# Mutating a minibinder against a plectin/eS10 N-terminal domain

The target is a plectin/eS10 N-terminal domain-containing protein from Heterotrichida.

Target sequence: MVLISKEERQKIYSYLLKEGTLVVKKDVGLEKHQDIPVPNLKVMMVCKSLKSKGHLVEKFNWQWYYFHLSEEGIRAMCEYLGLPTNIRPDYYKAPAVKRPVTDEDRPRRGFGRGRGRAKEE

Starting minibinder: GPEDEAERILRRYAGKVRRAFARYRGSFPRFVAALKRILYELKEEYGIDSLTDEEIDAPLDIPAEASSNPKVVAKFASVTIIAIVEEFRRQ

The predicted pose of the binder on its target:
Amino acid sequence: MVLISKEERQKIYSYLLKEGTLVVKKDVGLEKHQDIPVPNLKVMMVCKSLKSKGHLVEKFNWQWYYFHLSEEGIRAMCEYLGLPTNIRPDYYKAPAVKRPVTDEDRPRRGFGRGRGRAKEE
Amino acid sequence: GPEDEAERILRRYAGKVRRAFARYRGSFPRFVAALKRILYELKEEYGIDSLTDEEIDAPLDIPAEASSNPKVVAKFASVTIIAIVEEFRRQ
């Protein structure tokens, strides 16, 4: 039996709600997941459980899992984290940038139609 | 040997992905199209018969809003290239 602490679970759920997607290598020997500071086995176990509940959609290719939240999954993450249920992953933001955007995704690299000083179209 | 060849393949195709990302960051649909083309080229050039068209598309079969985010797509594509090269090494 593998114990997954509240803190570990919260890290996984927070990442999932923020990003909406998650890639996990099927490798129980990895000490930590590449993006979430939690042992890879625990991330795999939590994600398989969430998939079983209908909260994650799973694709598996070539020893990697590719997950994304279902609509039910987004709501479940909000409820677990004590957040308003209208919160959505970052990719739900309108494609943005009409303005030059630069760093992060928006201001670091610049944006606009055709991408002058700014970012993706 | 075969390991050296696999490393060469990985380096070459990772380079193609990086250049496509730099070239097409202003047009996400064109970046996605370039990425799929790169994956199909890898499959055909190196005879990876076990890689089906459906498997090439599967990492990108995500909500339309997520598929419009270049960070999400670049992450999925990079992982897919790594996974394919590792599978090739096992053969």

All structures and effects on binding described here are computed predictions, not measurements.

## L51Y/K75R/F76L

L51Y/K75R/F76L scores below the starting design, which stays the reference. In that design, binder L51 rests against target W62, and on helix 4, K75 forms a salt bridge with target D35 while F76 covers target T21, V23 and Y66. The mutant cannot be docked reliably. Leucine may fill the site of F76 less well than a ring, but the other mutations could also be responsible.

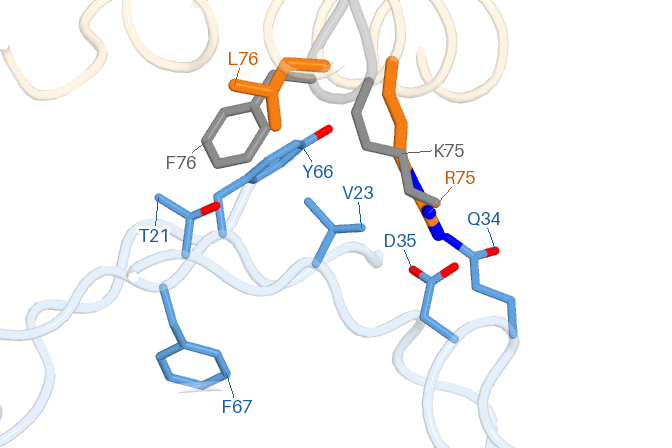
K75R and F76L on the reference pose near target T21, V23, D35 and Y66, with old side chains gray, new ones orange and target residues blue. Throughout, dashed lines are the polar contacts of just the one model drawn; a bond that most other predictions lack is treated as absent in the text.

## K71V/V79S/E87V

K71V/V79S/E87V underperforms the reference in silico. Within binder helix 4, K71 has no lasting target contact, V79 sits on target V23, W64 and Y66, and E87 lies against target W62. No dependable pose emerges for the mutant. One plausible cost is placing a serine hydroxyl on a hydrophobic patch.

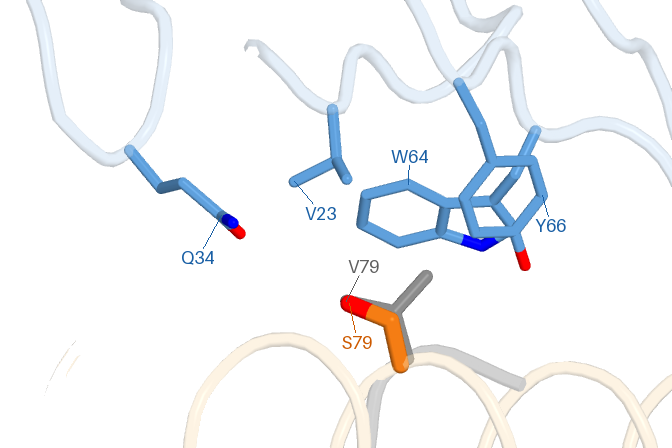
V79S on the reference pose, with target V23, Q34, W64 and Y66.

## D61N/E65D/T80S

D61N/E65D/T80S scores about level with the reference and is not kept. In the binder's loop, neutral N61 gives up the salt bridge to target K59, and the shorter D65 only grazes target Y92 and P95, where E65 lay against Y91 and Y92. Binder S80 retains a hydroxyl and its hydrogen bond to target Y66. The pose moves and binder E55 leaves target N61, yet these losses appear tolerable.

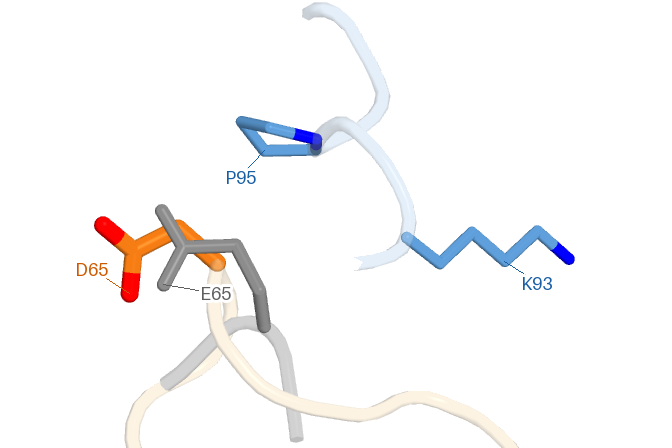
E65D near target K93 and P95, with the old binder laid onto the new pose.

## A66Y

A66Y is superior by the score and becomes the reference. In the binder's loop, alanine reached only target Y91. Tyrosine fits against target G20, T21, H68, P89 and Y92 and hydrogen-bonds to the backbone of L69.

As the pose adjusts, binder D61 gains a backbone hydrogen bond to target K59, and binder E65 pairs its backbone with that of target K93, while binder T80 loses its bond to target Y66. The gain belongs to this single mutation, probably because the ring fills a recess and its hydroxyl finds a polar partner.

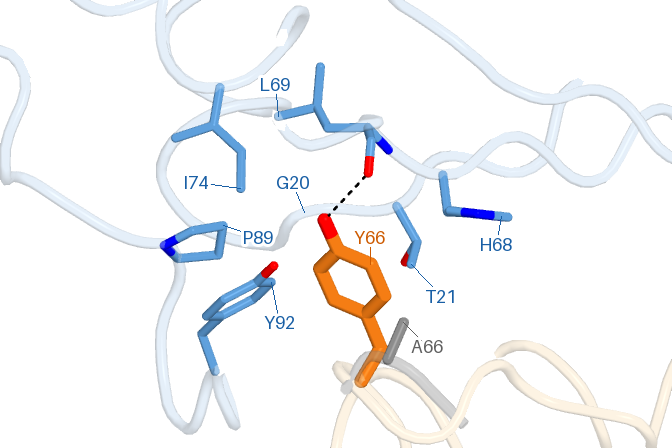
A66Y among target G20, T21, H68, L69, P89 and Y92.

## D61W/T80Y/A83P

D61W/T80Y/A83P scores far below the reference. Tryptophan removes the charge that binder D61 offered target K59, and tyrosine adds bulk where binder T80 skimmed target W62 and Y66. Proline replaces binder A83, which met target W62 and W64. The mutant's placement is uncertain. Since D61N was tolerated, charge loss seems a less likely cause than crowding or a proline distorting helix 4.

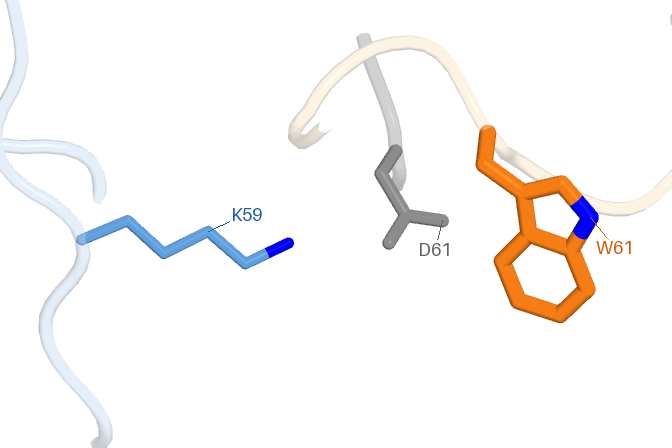
D61W on the reference pose, beside target K59.

## L51M/A58D/T80Q

L51M/A58D/T80Q outperforms the reference in silico, and all three mutations carry forward. Binder M51 stays on target W62. On helix 3, A58 only brushed target K59 and N61, whereas D58 lies against K59, forming a salt bridge and a backbone hydrogen bond. The longer binder Q80 restores a hydrogen bond to target Y66.

In the shifted pose, binder D61 loses its salt bridge to target K59, E55 stops packing against target N61, and E65 loses its backbone bond to target K93. The new polar contacts may outweigh these losses, though no mutation is tested alone.

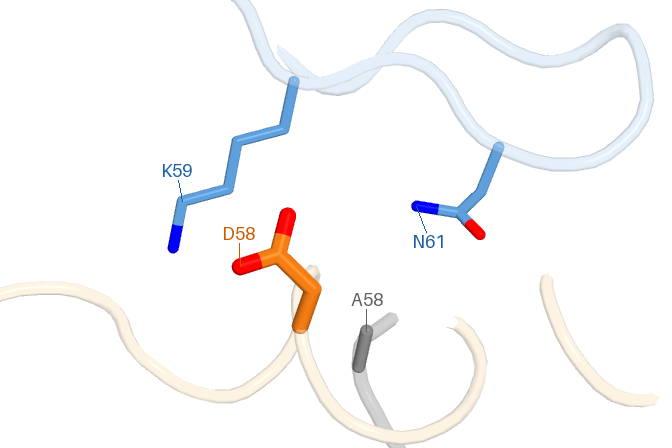
A58D with target K59 and N61.

## E55S/Y66L/A83L

E55S/Y66L/A83L is far inferior by the score. In the reference, binder E55 hydrogen-bonds through its backbone to target N61, binder Y66 leans on target H68 and Y92, and binder A83 lightly touches target W62 and W64. The mutant has no trustworthy pose. Losing the tyrosine that helped earlier is a likely contributor, and a larger residue at binder position 83 may crowd the tryptophans.

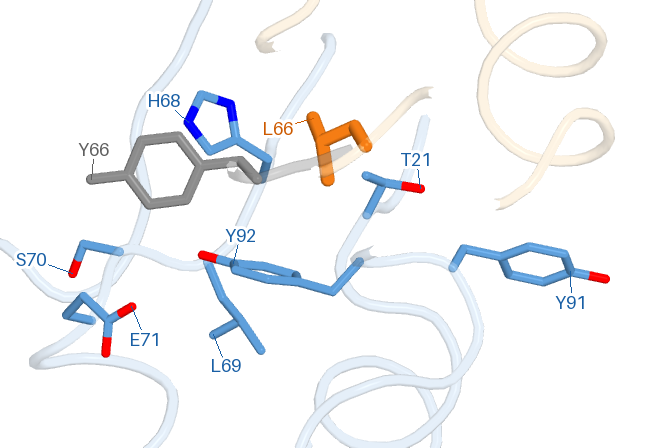
Y66L on the reference pose, near target T21, H68, L69, Y91 and Y92.

## I48V/E55L/E65D

I48V/E55L/E65D scores below the reference. Binder V48 now grazes target W62, and L55 keeps the backbone bond to target N61 while adding packing against N61 and W62. However, binder D65 loses the glancing contact of E65 with target Y92, and the altered pose breaks the bond from binder Q80 to target Y66. Added hydrophobic contact does not ensure a better prediction.

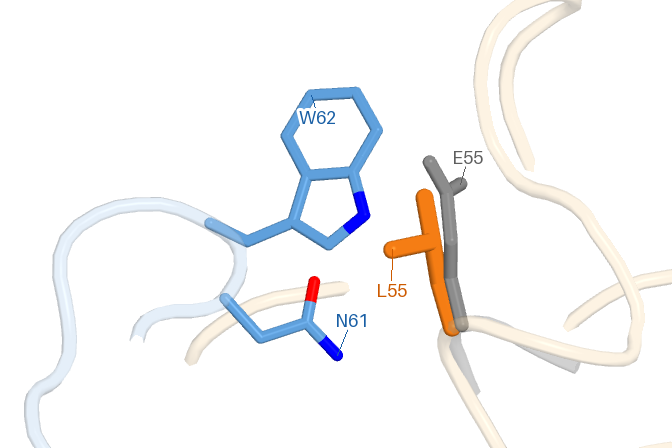
E55L near target N61 and W62, with the old binder laid onto the new pose.

## S50I/D58H/Q80V

S50I/D58H/Q80V underperforms by a wide margin in silico. Isoleucine enlarges binder S50, a loop residue at the edge of target W62. Histidine removes the negative charge that binder D58 presents to target K59, and valine cannot make the side-chain hydrogen bond of binder Q80 to target Y66. No reliable complex is predicted, perhaps because these polar anchors go together.

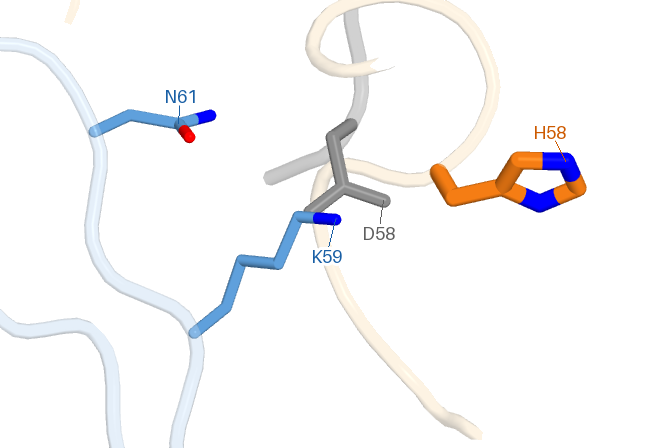
D58H with target K59 and N61.

## Y66F/E86D/E87R

Y66F/E86D/E87R scores well below the reference, by a large margin. Phenylalanine keeps the ring that binder Y66 sets against target H68 and Y92 but drops the hydroxyl. On helix 4, E86D shortens the acid paired with target K25, and E87R reverses the charge beside target W62. The mutant's pose is unresolved, so the hydroxyl's role cannot be separated from the changes to the acids.

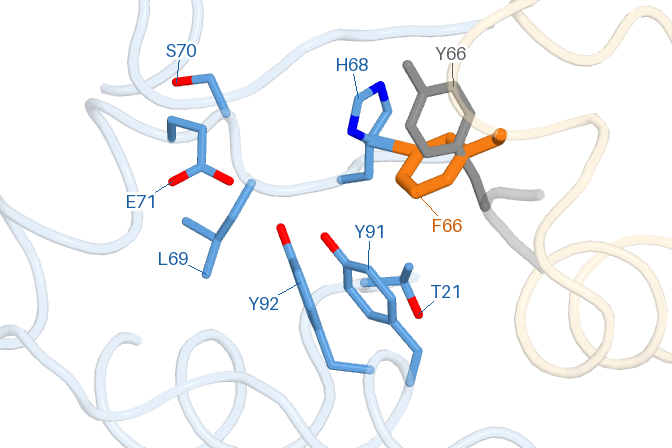
Y66F near target T21, H68, L69, Y91 and Y92.

## S27D/E55D/I84M

S27D/E55D/I84M is superior by the score and takes over as the reference. Binder positions 27 and 84 make no persistent target contact before or after. Binder D55 preserves the backbone bond to target N61 and adds packing against W62, while the pose shifts and binder Q80 loses its bond to target Y66. Similar changes accompanied E55L, which fared worse, so contacts alone do not explain the gain.

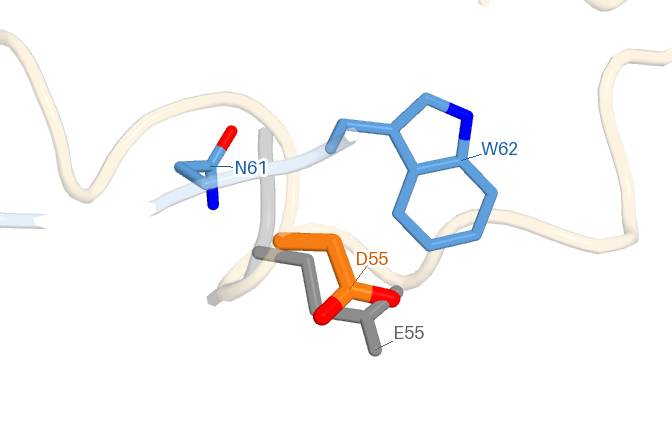
E55D near target N61 and W62, with the old binder laid onto the new pose.

## K16Q/S50V/V79Y

K16Q/S50V/V79Y is much inferior by the score. Binder K16, on helix 1, has no regular target partner, and S50 only skirts target W62. Binder V79 already sits snugly on target V23, W64 and Y66, so tyrosine may be too large there. This is an inference, since the mutant cannot be placed with confidence.

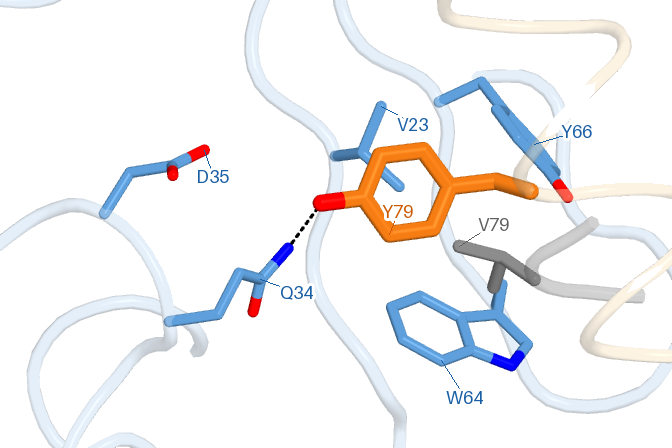
V79Y with target V23, Q34, D35, W64 and Y66.

## R23K/R30Q/K75T

R23K/R30Q/K75T scores far below the reference. Binder positions 23 and 30, on helices 1 and 2, stay clear of the target in both designs. Binder K75 loses its salt bridge with target D35, and in the displaced pose T75 merely brushes target K98. As the only mutation at the interface, K75T is the leading suspect, although effects on the binder's fold remain possible.

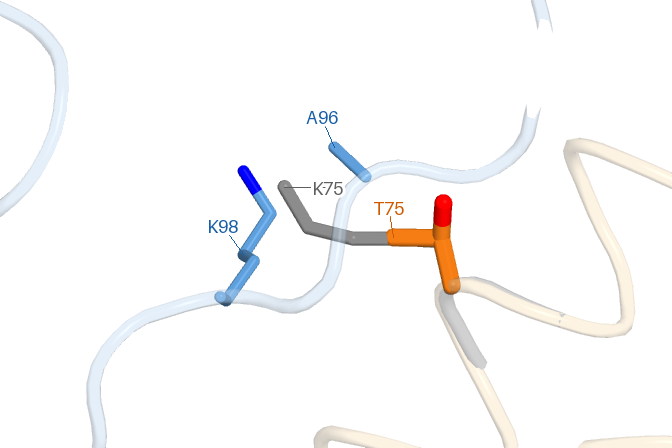
K75T near target A96 and K98, with the old binder laid onto the new pose.

## Y24W/S50L/P59Q

Y24W/S50L/P59Q heavily underperforms the reference in silico. Binder Y24 has no stable target contact, S50 borders target W62, and P59 on helix 3 nestles against target N61 and Y66. The mutant yields no credible pose. Glutamine may lose proline's compact fit and backbone restraint. Isoleucine, valine and leucine at binder position 50 all appear in much poorer mutants, though never alone.

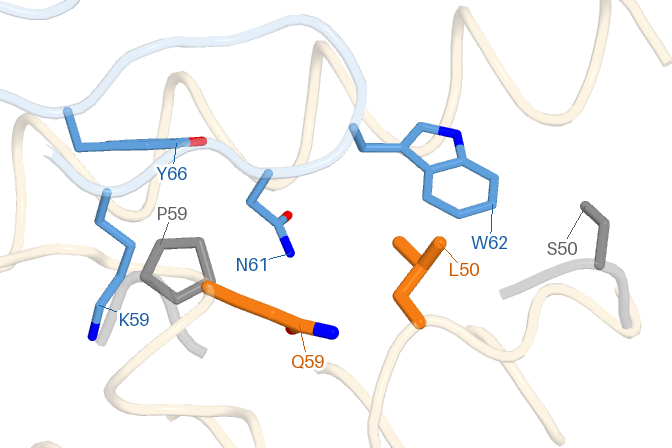
P59Q and S50L on the reference pose, with target K59, N61, W62 and Y66.

## F28M/R37K/V79A

F28M/R37K/V79A scores far above the reference and replaces it. On binder helix 2, position 28 remains off the interface, and K37 drops the contact R37 made with target K119. Binder A79 still meets target V23, W64 and Y66 despite its smaller size.

The pose shifts, and binder E65 gains packing on target Y92 and P95 and a backbone bond with K93. Binder K75 leaves target D35 for a site around E19. Alanine may let helix 4 settle closer while staying nonpolar, consistent with the poorer serine and tyrosine mutants, but the helix 2 mutations may share the credit.

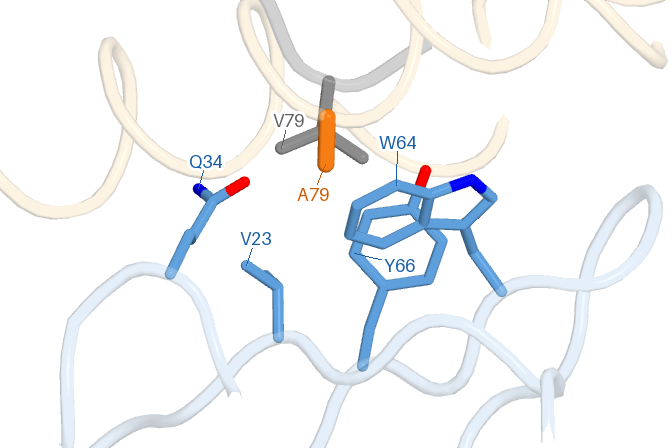
V79A with target V23, Q34, W64 and Y66.

## D55Y/K71Y/K75Q

D55Y/K71Y/K75Q is inferior by the score, and by a long way. In the reference, binder D55 contacts target N61 and W62, and K71 just reaches target E19. Binder K75 forms a salt bridge with target E19, hydrogen-bonds to Y15 and to the side chain and backbone of T21, and lies along T21 and V23. The mutant has no convincing pose. Glutamine lacks lysine's charge and reach, a likely cost, though either new tyrosine could also interfere.

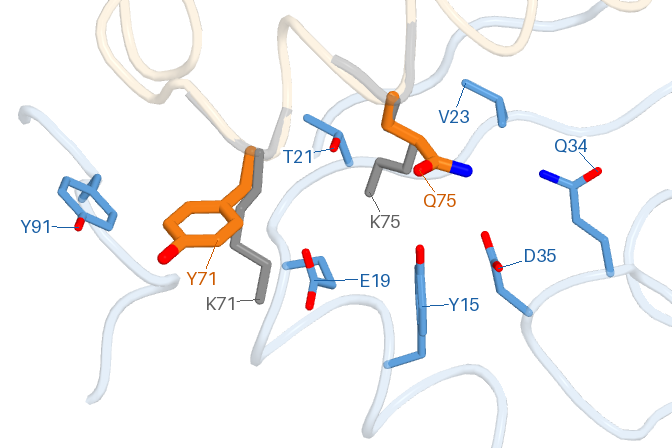
K75Q and K71Y on the reference pose, near target Y15, E19, T21 and V23.

## What the target wants from a binder

The best design combines S27D/F28M/R37K/L51M/E55D/A58D/A66Y/V79A/T80Q/I84M. It scores far above the start and has a confidently predicted interface.

Final sequence: GPEDEAERILRRYAGKVRRAFARYRGDMPRFVAALKKILYELKEEYGIDSMTDEDIDDPLDIPAEYSSNPKVVAKFASAQIIAMVEEFRRQ

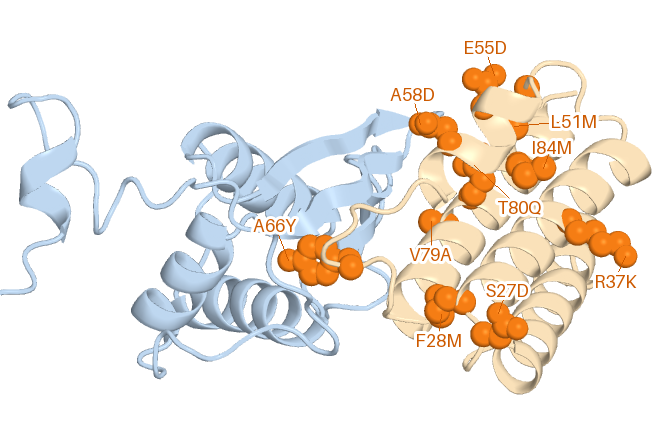
The final complex, with the target pale blue, the binder pale orange and side chains that differ from the start as orange spheres.

The predictions favor tyrosine at binder position 66, with its ring among target G20, T21, H68, P89 and Y92 and a hydrogen bond to the L69 backbone. This is the only gain traced to a single mutation. Nearby, binder E65 and N69 hold the target's loop from D90 to P95.

On binder helix 4, the favored pattern is aromatic F76 and small, nonpolar A79 over the patch around target V23 and Y66, with polar Q80 bonding to target N61 and Y66. Complementary charges surround this patch: binder K75 pairs with target E19, D58 with target K59, and E86 with target K25. Binder M51, D55 and E87 lie against target W62, and compact binder P59 meets target N61 and Y66.

The predictions disfavor replacing binder Y66 or K75, removing the acid at 58, putting serine or a large ring at 79, using proline or leucine at 83, and placing branched hydrophobic residues at 50. Each warning rests on combined mutations, so it is a tendency rather than an isolated effect.